An arginine on one helix of the target, a helix-turn-helix domain-containing protein from Chroococcales, sat where both chains of the starting antibody Fv met it. Nothing here was measured; all structures and outcomes are computed predictions.

Target: MPKSLTTSEPNILRPEDFDPPLKRKEPSLPGYWTLKEIATELNISFRRVGYDITGYPQKNIEPSLKAFKVGPIFLVSDENALEYIKRYRERKKS

Starting Fv: VH: EVKLLESGPGLVQPSQTLSLTCTVSGFSFPSDEDSWVRQPPGKGLEWIAAILDPDFTDYNSALKSRLSINRDTSKSQVFLKMNSLQTEDTAIYFCTRADDADDYSYWGPGTMVTVSS VL: DIQMTQSPPSLSASLGDKVTITCQASQDLFYYLAWYQQKPGKAPRQLIRYISELTLGTPSRFSGSGSGRDFSFSISNVASEDIASYYCLQSFGNRTFGAGTKLEIK

Co-folded model of the target and the binder:
């Protein structure tokens, strides 16, 4: 049966947990991801990521990604960004 | 560097289907969005369709039932199809590309489409 | 669709004037607002993106400001080459151009 891969079962995703590896080498702001960085990881439009923050009811998209607005820029915490990337990659497989 | 060029039929009759092609040349990264914008003679710009991803297209709601946008990245081409043409669809049709998050930085010169019998 | 109300529909200015064009959106656009210039017989050209960021090659006498739903575009020291139509574009939802503003020089 499936087993844990470390001494514990962490609830928090880390960049090294991803396969394929994440593309981002250096964060624009430590502790956070920009929408452009997330879009690059998923090979989708910047606009598509934005809809997951705000929702887009006409296409049955509800908000699913928490972000903080700093001036004109949205920032997503490392934890929320990594969870979002993981979920998105899993949905594309199904 | 990146250049866009529209091609289309010029003159079409009412009730026919319009097919337009935008050919992208020069160096380009995978685009965030490719779109079509039209301008009737003497009037303003009207956005009509966009393709962001193969599974994500968006349309001007007033025109949506008559429109289809597609993209073939292997040929560097973007396509627009518009059914049931009317004389009010007479316009210059531009293709445009947003490479840096939601802003149209690249435009073709436009192609005139006249809908007349 | 998100509605954009652009004012005024036309402007007449003297050389050296400062002119201001406004756009009001039917909902919050965050930073998804740009300004375009279109000279007669030409494709539109983007002057400003993200509300206030001048694109490469845009003279500093052009400026943009605003937030939420209310946005302004200004030309200081209007020159003869500024004769054109100007459009705001929202790109938060789908896309909507303002109706445009035609600038003429007296």
């Amino acid at each position: 049966m499936p087993k844990s891969l470390t001494t514990s079962e962490p609830n928090i995703l880390r960049p090294e947990d991803f396969d394929p590896p994440l593309k981002r080498k250096e964060p624009s702001l430590p502790g956070y991801w920009t929408l452009k960085e997330i879009a690059t990881e998923l090979n989708i439009s910047f606009r598509r990521v934005g809809y997951d923050i705000t929702g887009y009811p006409q296409k049955n998209i509800e908000p699913s990604l928490k972000a903080f607005k700093v001036g004109p820029i949205f920032l997503v915490s490392d934890e929320n960004a990594l969870e979002y990337i993981k979920r998105y990659r899993e949905r594309k497989k199904s | 560097e990146v250049k866009l060029l529209e091609s289309g039929p010029g003159l079409v009759q009412p009730s026919q289907t319009l097919s337009l092609t935008c050919t992208v040349s020069g160096f380009s990264f995978p685009s965030d969005e490719d779109s079509w914008v039209r301008q009737p003679p003497g009037k303003g710009l009207e956005w009509i369709a966009a393709i962001l991803d193969p599974d994500f297209t968006d349309y001007n709601s007033a025109l949506k039932s008559r429109l289809s946008i597609n993209r073939d990245t292997s040929k560097s081409q973007v396509f627009l199809k518009m059914n049931s043409l009317q004389t009010e669809d007479t316009a210059i049709y531009f293709c445009t590309r947003a490479d840096d998050a939601d802003d149209y930085s690249y435009w073709g010169p436009g192609t005139m489409v006249t809908v007349s019998s | 669709d998100i509605q954009m109300t652009q004012s005024p529909p036309s402007l007449s200015a003297s050389l050296g004037d400062k002119v201001t064009i406004t756009c009001q959106a039917s909902q919050d656009l965050f930073y998804y607002l740009a300004w375009y210039q279109q000279k007669p017989g030409k494709a539109p050209r983007q002057l400003i993106r993200y509300i206030s960021e001048l694109t490469l090659g845009t003279p500093s006498r052009f400026s943009g400001s605003g937030s939420g739903r209310d946005f302004s575009f200004s030309i200081s020291n209007v020159a003869s080459e500024d004769i054109a139509s100007y459009y705001c574009l929202q790109s938060f939802g789908n896309r909507t151009f303002g109706a445009g503003t035609k600038l003429e020089i007296k």

HC and LC mark the binder's heavy and light chains, each numbered sequentially; unprefixed residues are the target's. The arginine, R47, began in a salt bridge with HC E33. Each step was compared with the reference, the best design so far, which changed only where mutations were kept.

### Step 1: HC L52F, LC Y31N

HC L52 in CDR-H2 rested against R47, while LC Y31 in CDR-L1 grazed F74. In this binder, the pair sharply reduced predicted binding. No reliable complex emerged, so neither mutation could be singled out.

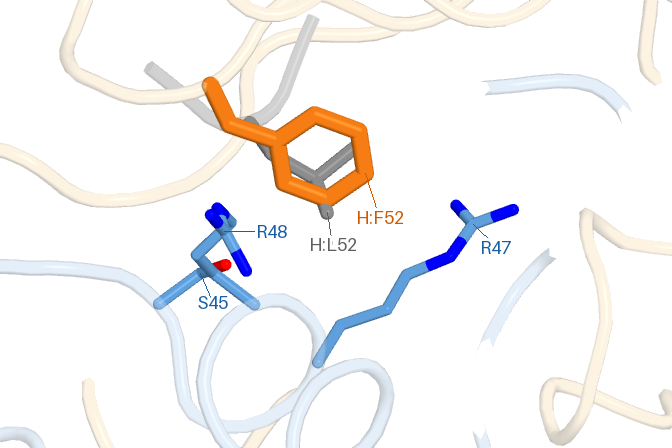
HC L52F near S45, R47 and R48, with the old side chain gray, the new one orange and target residues blue. Throughout, dashed lines are the polar contacts of just the one model drawn; only those that persist from model to model count as bonds in the text.

### Step 2: HC L52R, HC T57D, LC Y31R

The same positions changed along with HC T57, whose backbone hydrogen-bonded to K59. The computed verdict was much weaker binding. The pose was uncertain, though a new positive charge beside R47 was a plausible culprit.

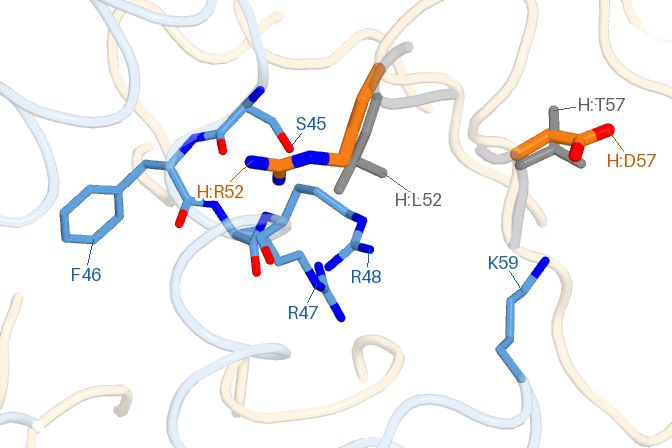
HC L52R and HC T57D on the earlier pose, with S45, F46, R47, R48 and K59.

### Step 3: HC L52R

Only the leucine lying against R47 changed. This variant gave a large predicted affinity loss, again without a dependable pose. The arginine alone was enough, perhaps because it was too long and too positive for that spot.

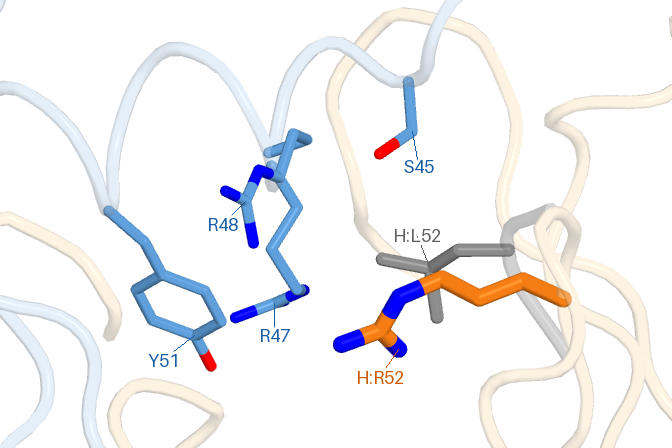
HC L52R with S45, R47, R48 and Y51.

### Step 4: LC N94G

LC N94 in CDR-L3 hydrogen-bonded to R47 through its backbone. Here, glycine boosted predicted binding and was kept. Its backbone bonded to Y56 and Q58 instead, and LC Y32 gained a bond to the G50 backbone. Glycine's flexibility may have let the loop settle more comfortably.

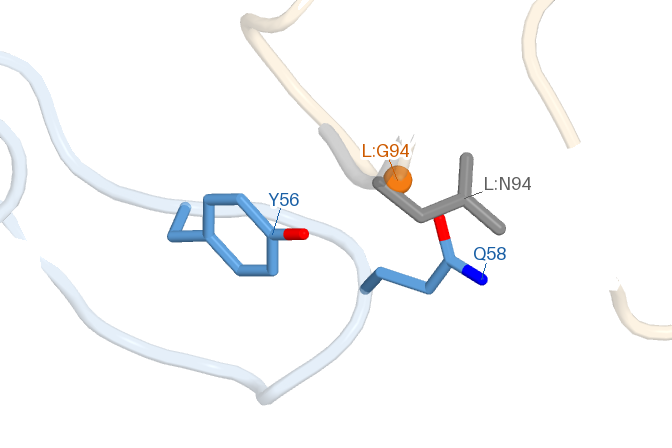
LC N94G with Y56 and Q58, the old binder overlaid on the new pose.

### Step 5: HC D55Y, LC Y32S, LC G94N

HC D55 brushed K59 and K92, LC Y32 engaged G50, Y51 and T54, and LC G94 held Y56 and Q58. The verdict was reduced predicted binding. The pose moved, HC Y55 and LC S32 found no lasting partners, and LC N94 returned to R47. Undoing step 4 probably contributed.

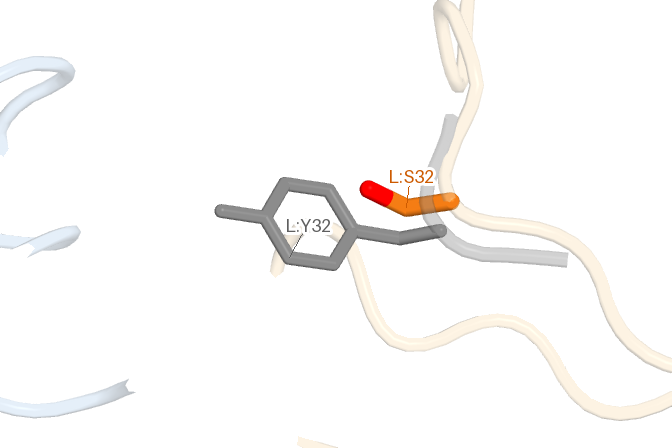
LC Y32S, the old binder overlaid on the new pose, with no target residue near enough to draw.

### Step 6: HC P54D, LC R95D

HC P54 had no stable contact; LC R95 sat near the like-charged R47 but hydrogen-bonded to Y51 and Y56. Predicted affinity fell steeply, leaving no trustworthy pose. Those tyrosine bonds may have outweighed the repulsion, or CDR-H2 may have needed proline's stiffness.

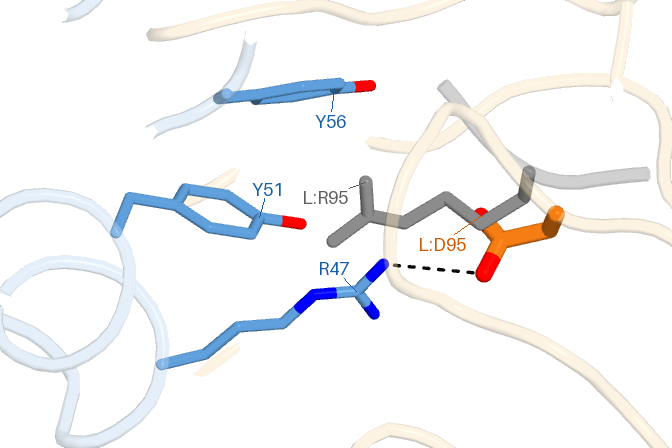
LC R95D with R47, Y51 and Y56.

### Step 7: LC Y32P

LC Y32 lay against Y51 and T54, bonding to T54 and the G50 backbone. In this binder, proline reduced predicted binding. It touched only P72, and probably could not replace the tyrosine's reach and hydroxyl in this pose.

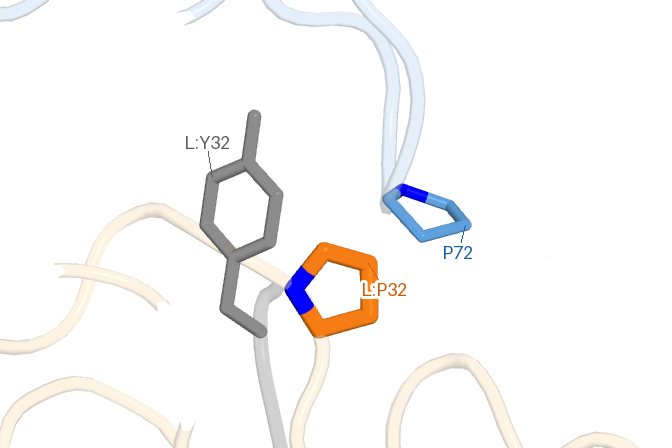
LC Y32P with P72, the old binder overlaid on the new pose.

### Step 8: HC D58Y, HC A98P, HC D102E

HC D58 hydrogen-bonded to Y56. In CDR-H3, HC A98 touched R47, and HC D102 met F46 and salt-bridged R47. The modelled verdict was greatly reduced binding. No credible pose remained; disruption of CDR-H3 around R47 was one possible cause.

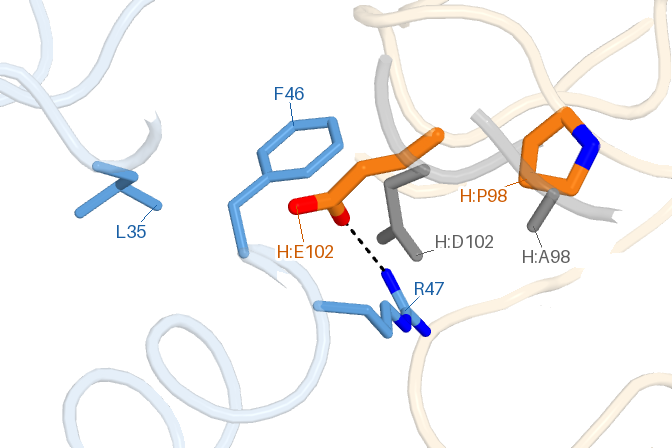
HC D102E and HC A98P with L35, F46 and R47.

### Step 9: HC S31V, HC D53N

HC S31 in CDR-H1 touched N43 and I44 and paired backbones with S45; HC D53 skimmed I44, R48, Y88 and K92. The variant gained predicted affinity and became the reference.

In a shifted pose, HC V31 let go, while HC N53 took over the S45 pairing and bonded to the N43 backbone. HC D32 gained bonds to S45 and the F46 backbone. This reorganized network likely explained the gain, though neither mutation was tested alone.

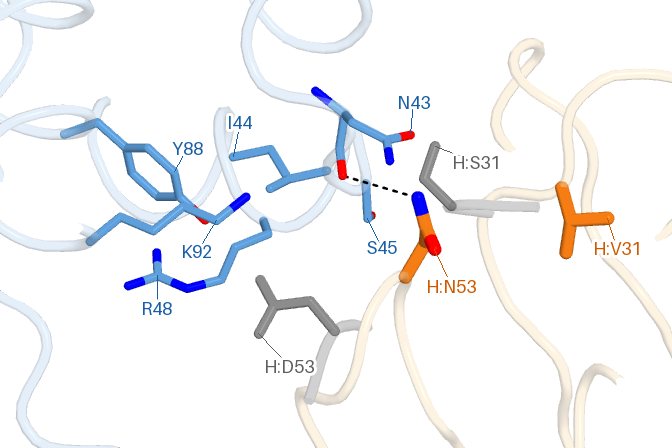
HC D53N and HC S31V with N43, I44, S45, R48, Y88 and K92.

### Step 10: HC D58S, HC D99G, LC E53D

HC D58 bonded to and leaned on Y56, HC D99 grazed F46, and LC E53 in CDR-L2 had no regular partner. Together, the mutations cut predicted binding severely. HC S58 still bonded to Y56, and the modest contact changes did not explain so large a drop.

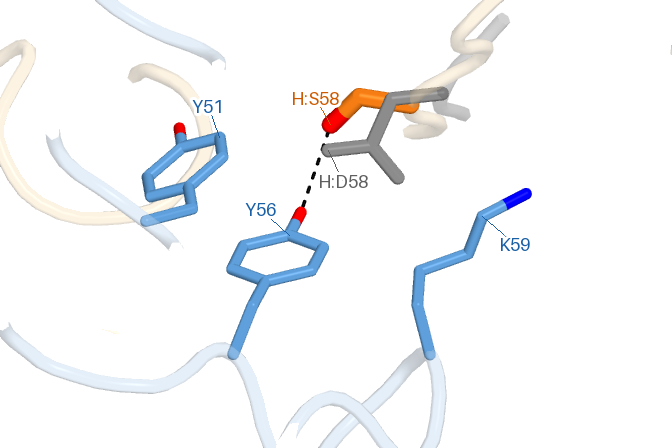
HC D58S with Y51, Y56 and K59.

### Step 11: HC D32P, LC F30T

HC D32 gripped S45 and F46, and LC F30 rested on K69 and F74. The verdict was far poorer predicted binding. The pose shifted, HC P32 disengaged, LC T30 merely brushed T54, and HC N53 lost S45. Dismantling the hydrogen bonds around S45 seemed the likeliest cause.

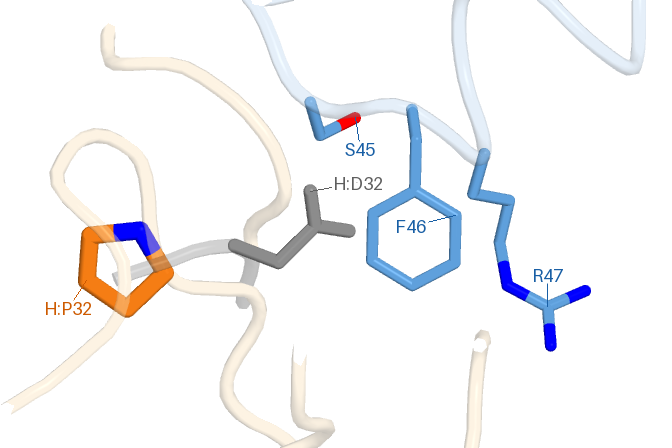
HC D32P with S45, F46 and R47.

### Step 12: LC F30T, LC Y32D, LC G93Q

LC F30 contacted K69 and F74, LC Y32 now lay on F74, and LC G93 hardly reached Y51 and Y56. The result was a predicted affinity gain, and all three were kept.

LC Q93 bonded to the G55 backbone and lay against Y56, whereas LC T30 only grazed K69 and LC D32 only grazed R47. Glutamine's reach into that target loop was a plausible reason, but its effect was not isolated.

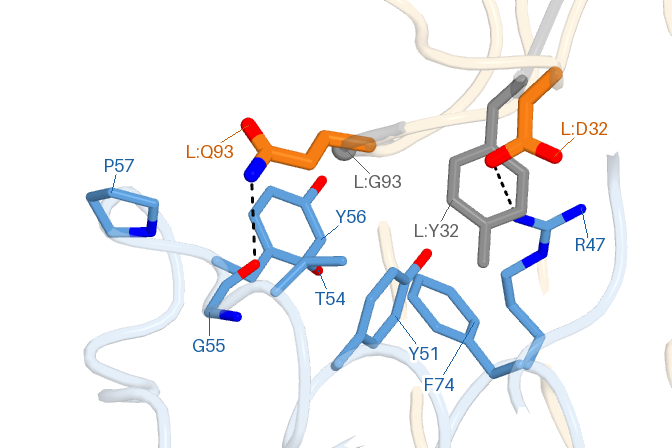
LC G93Q and LC Y32D with R47, Y51, T54, G55, Y56, P57 and F74.

### Step 13: LC S91Y, LC Q93R

LC S91 bonded to R47 through its backbone, and LC Q93 held G55 and Y56. In this binder, the pair left predicted binding about level. Those contacts survived, suggesting that both positions tolerated larger side chains, but extra contacts with R47 and T54 brought no clear benefit.

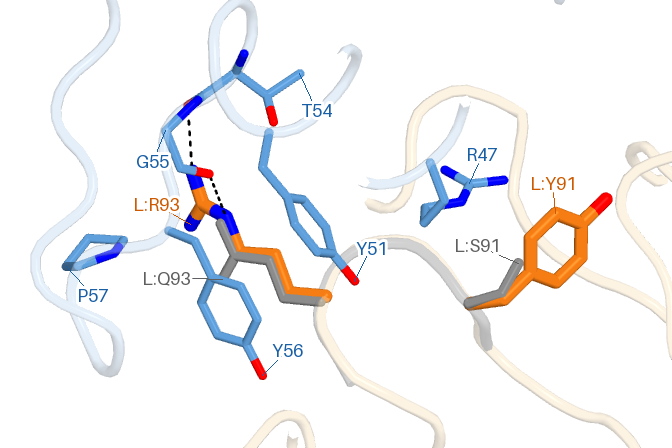
LC Q93R and LC S91Y with R47, Y51, T54, G55, Y56 and P57.

### Step 14: LC D32Y, LC S91F

LC D32 scarcely touched R47, the partner of the LC S91 backbone. The computed verdict was essentially unchanged binding. LC F91 retained that bond, and LC Y32 bonded to K69 and the P72 backbone. Why the added bonds did not help was unclear.

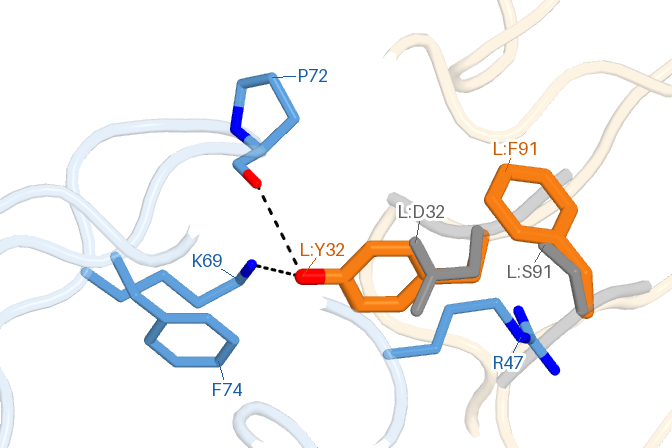
LC D32Y and LC S91F with R47, K69, P72 and F74.

### Step 15: HC D32N, LC Y31N, LC G94A

HC D32 held S45 and F46, LC Y31 covered K69, G71 and P72, and the LC G94 backbone bonded to Y56. This variant lost predicted affinity. LC A94 preserved its bond, but HC N32 lost F46 and LC N31 reached only P72, so thinner contact was a likely cause.

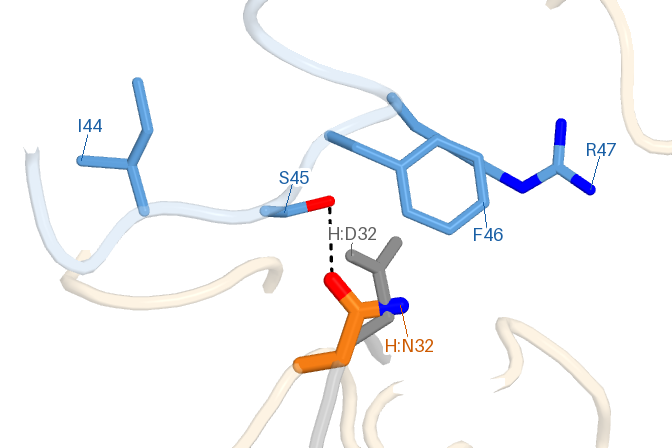
HC D32N with I44, S45, F46 and R47.

### Step 16: HC L52F, HC N53R, HC F56Y

HC L52 touched S45, R47 and R48, HC N53 ran along N43 to S45, and HC F56 nestled among R48, Y51, K59 and I61. Here, the mutations lowered predicted binding. HC R53 preserved the S45 pairing, but HC F52 lost R48 and HC Y56 lost K59 and I61. Poorer packing may have outweighed a new salt bridge from HC D58 to K59.

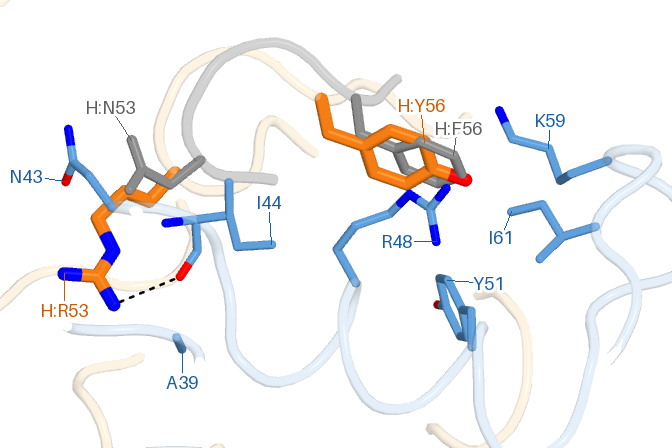
HC N53R and HC F56Y with A39, N43, I44, R48, Y51, K59 and I61.

### Step 17: HC N53G, HC P54A

HC N53 bonded to the N43 and S45 backbones, and HC P54 rested on I44. The verdict was weaker predicted binding. HC G53 only skimmed S45 and HC A54 came away. The smaller, more flexible residues probably loosened the loop's hold, although HC D55 gained a salt bridge with K92.

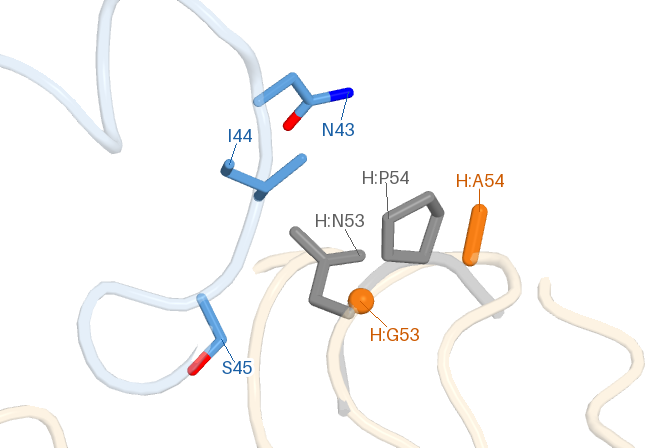
HC N53G and HC P54A with N43, I44 and S45.

### The best design and what the target wanted

The step 12 design finished best, with far better predicted binding than the start. It carried HC S31V, HC D53N, LC F30T, LC Y32D, LC G93Q and LC N94G.

Final Fv: VH: EVKLLESGPGLVQPSQTLSLTCTVSGFSFPVDEDSWVRQPPGKGLEWIAAILNPDFTDYNSALKSRLSINRDTSKSQVFLKMNSLQTEDTAIYFCTRADDADDYSYWGPGTMVTVSS VL: DIQMTQSPPSLSASLGDKVTITCQASQDLTYDLAWYQQKPGKAPRQLIRYISELTLGTPSRFSGSGSGRDFSFSISNVASEDIASYYCLQSFQGRTFGAGTKLEIK

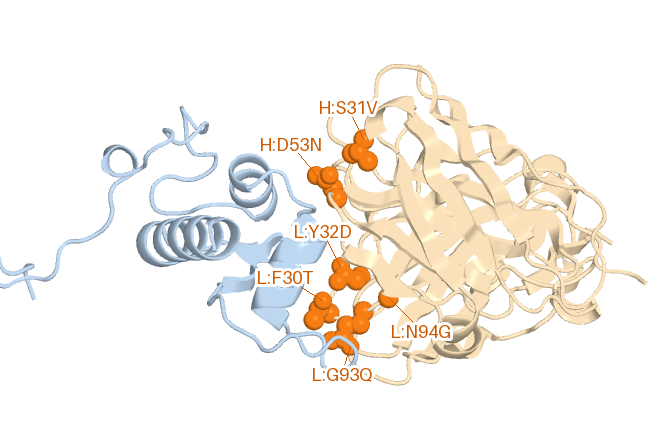
The final complex, target pale blue and binder pale orange, with side chains changed from the start as orange spheres.

On the heavy chain, the predictions favored compact hydrogen-bonding residues facing N43 to F46, namely aspartate at HC 32 and asparagine at HC 53. Beside them, they favored leucine at HC 52 against R47 and R48, proline at HC 54 on I44, phenylalanine at HC 56 among R48, Y51, K59 and I61, and aspartate at HC 58 on Y56.

On the light chain, they favored glycine at LC 94, a long polar side chain at LC 93 reaching G55 and Y56, and tyrosine at LC 31 over K69, G71 and P72. LC 91, which bonded through its backbone, tolerated aromatics.

The clearest things to avoid were arginine at HC 52 and proline at LC 32, each tested alone. Proline at HC 32 or HC 98 and charge reversal at LC 95 also looked risky, though these, like most of the preferences above, were inferred from combined mutations.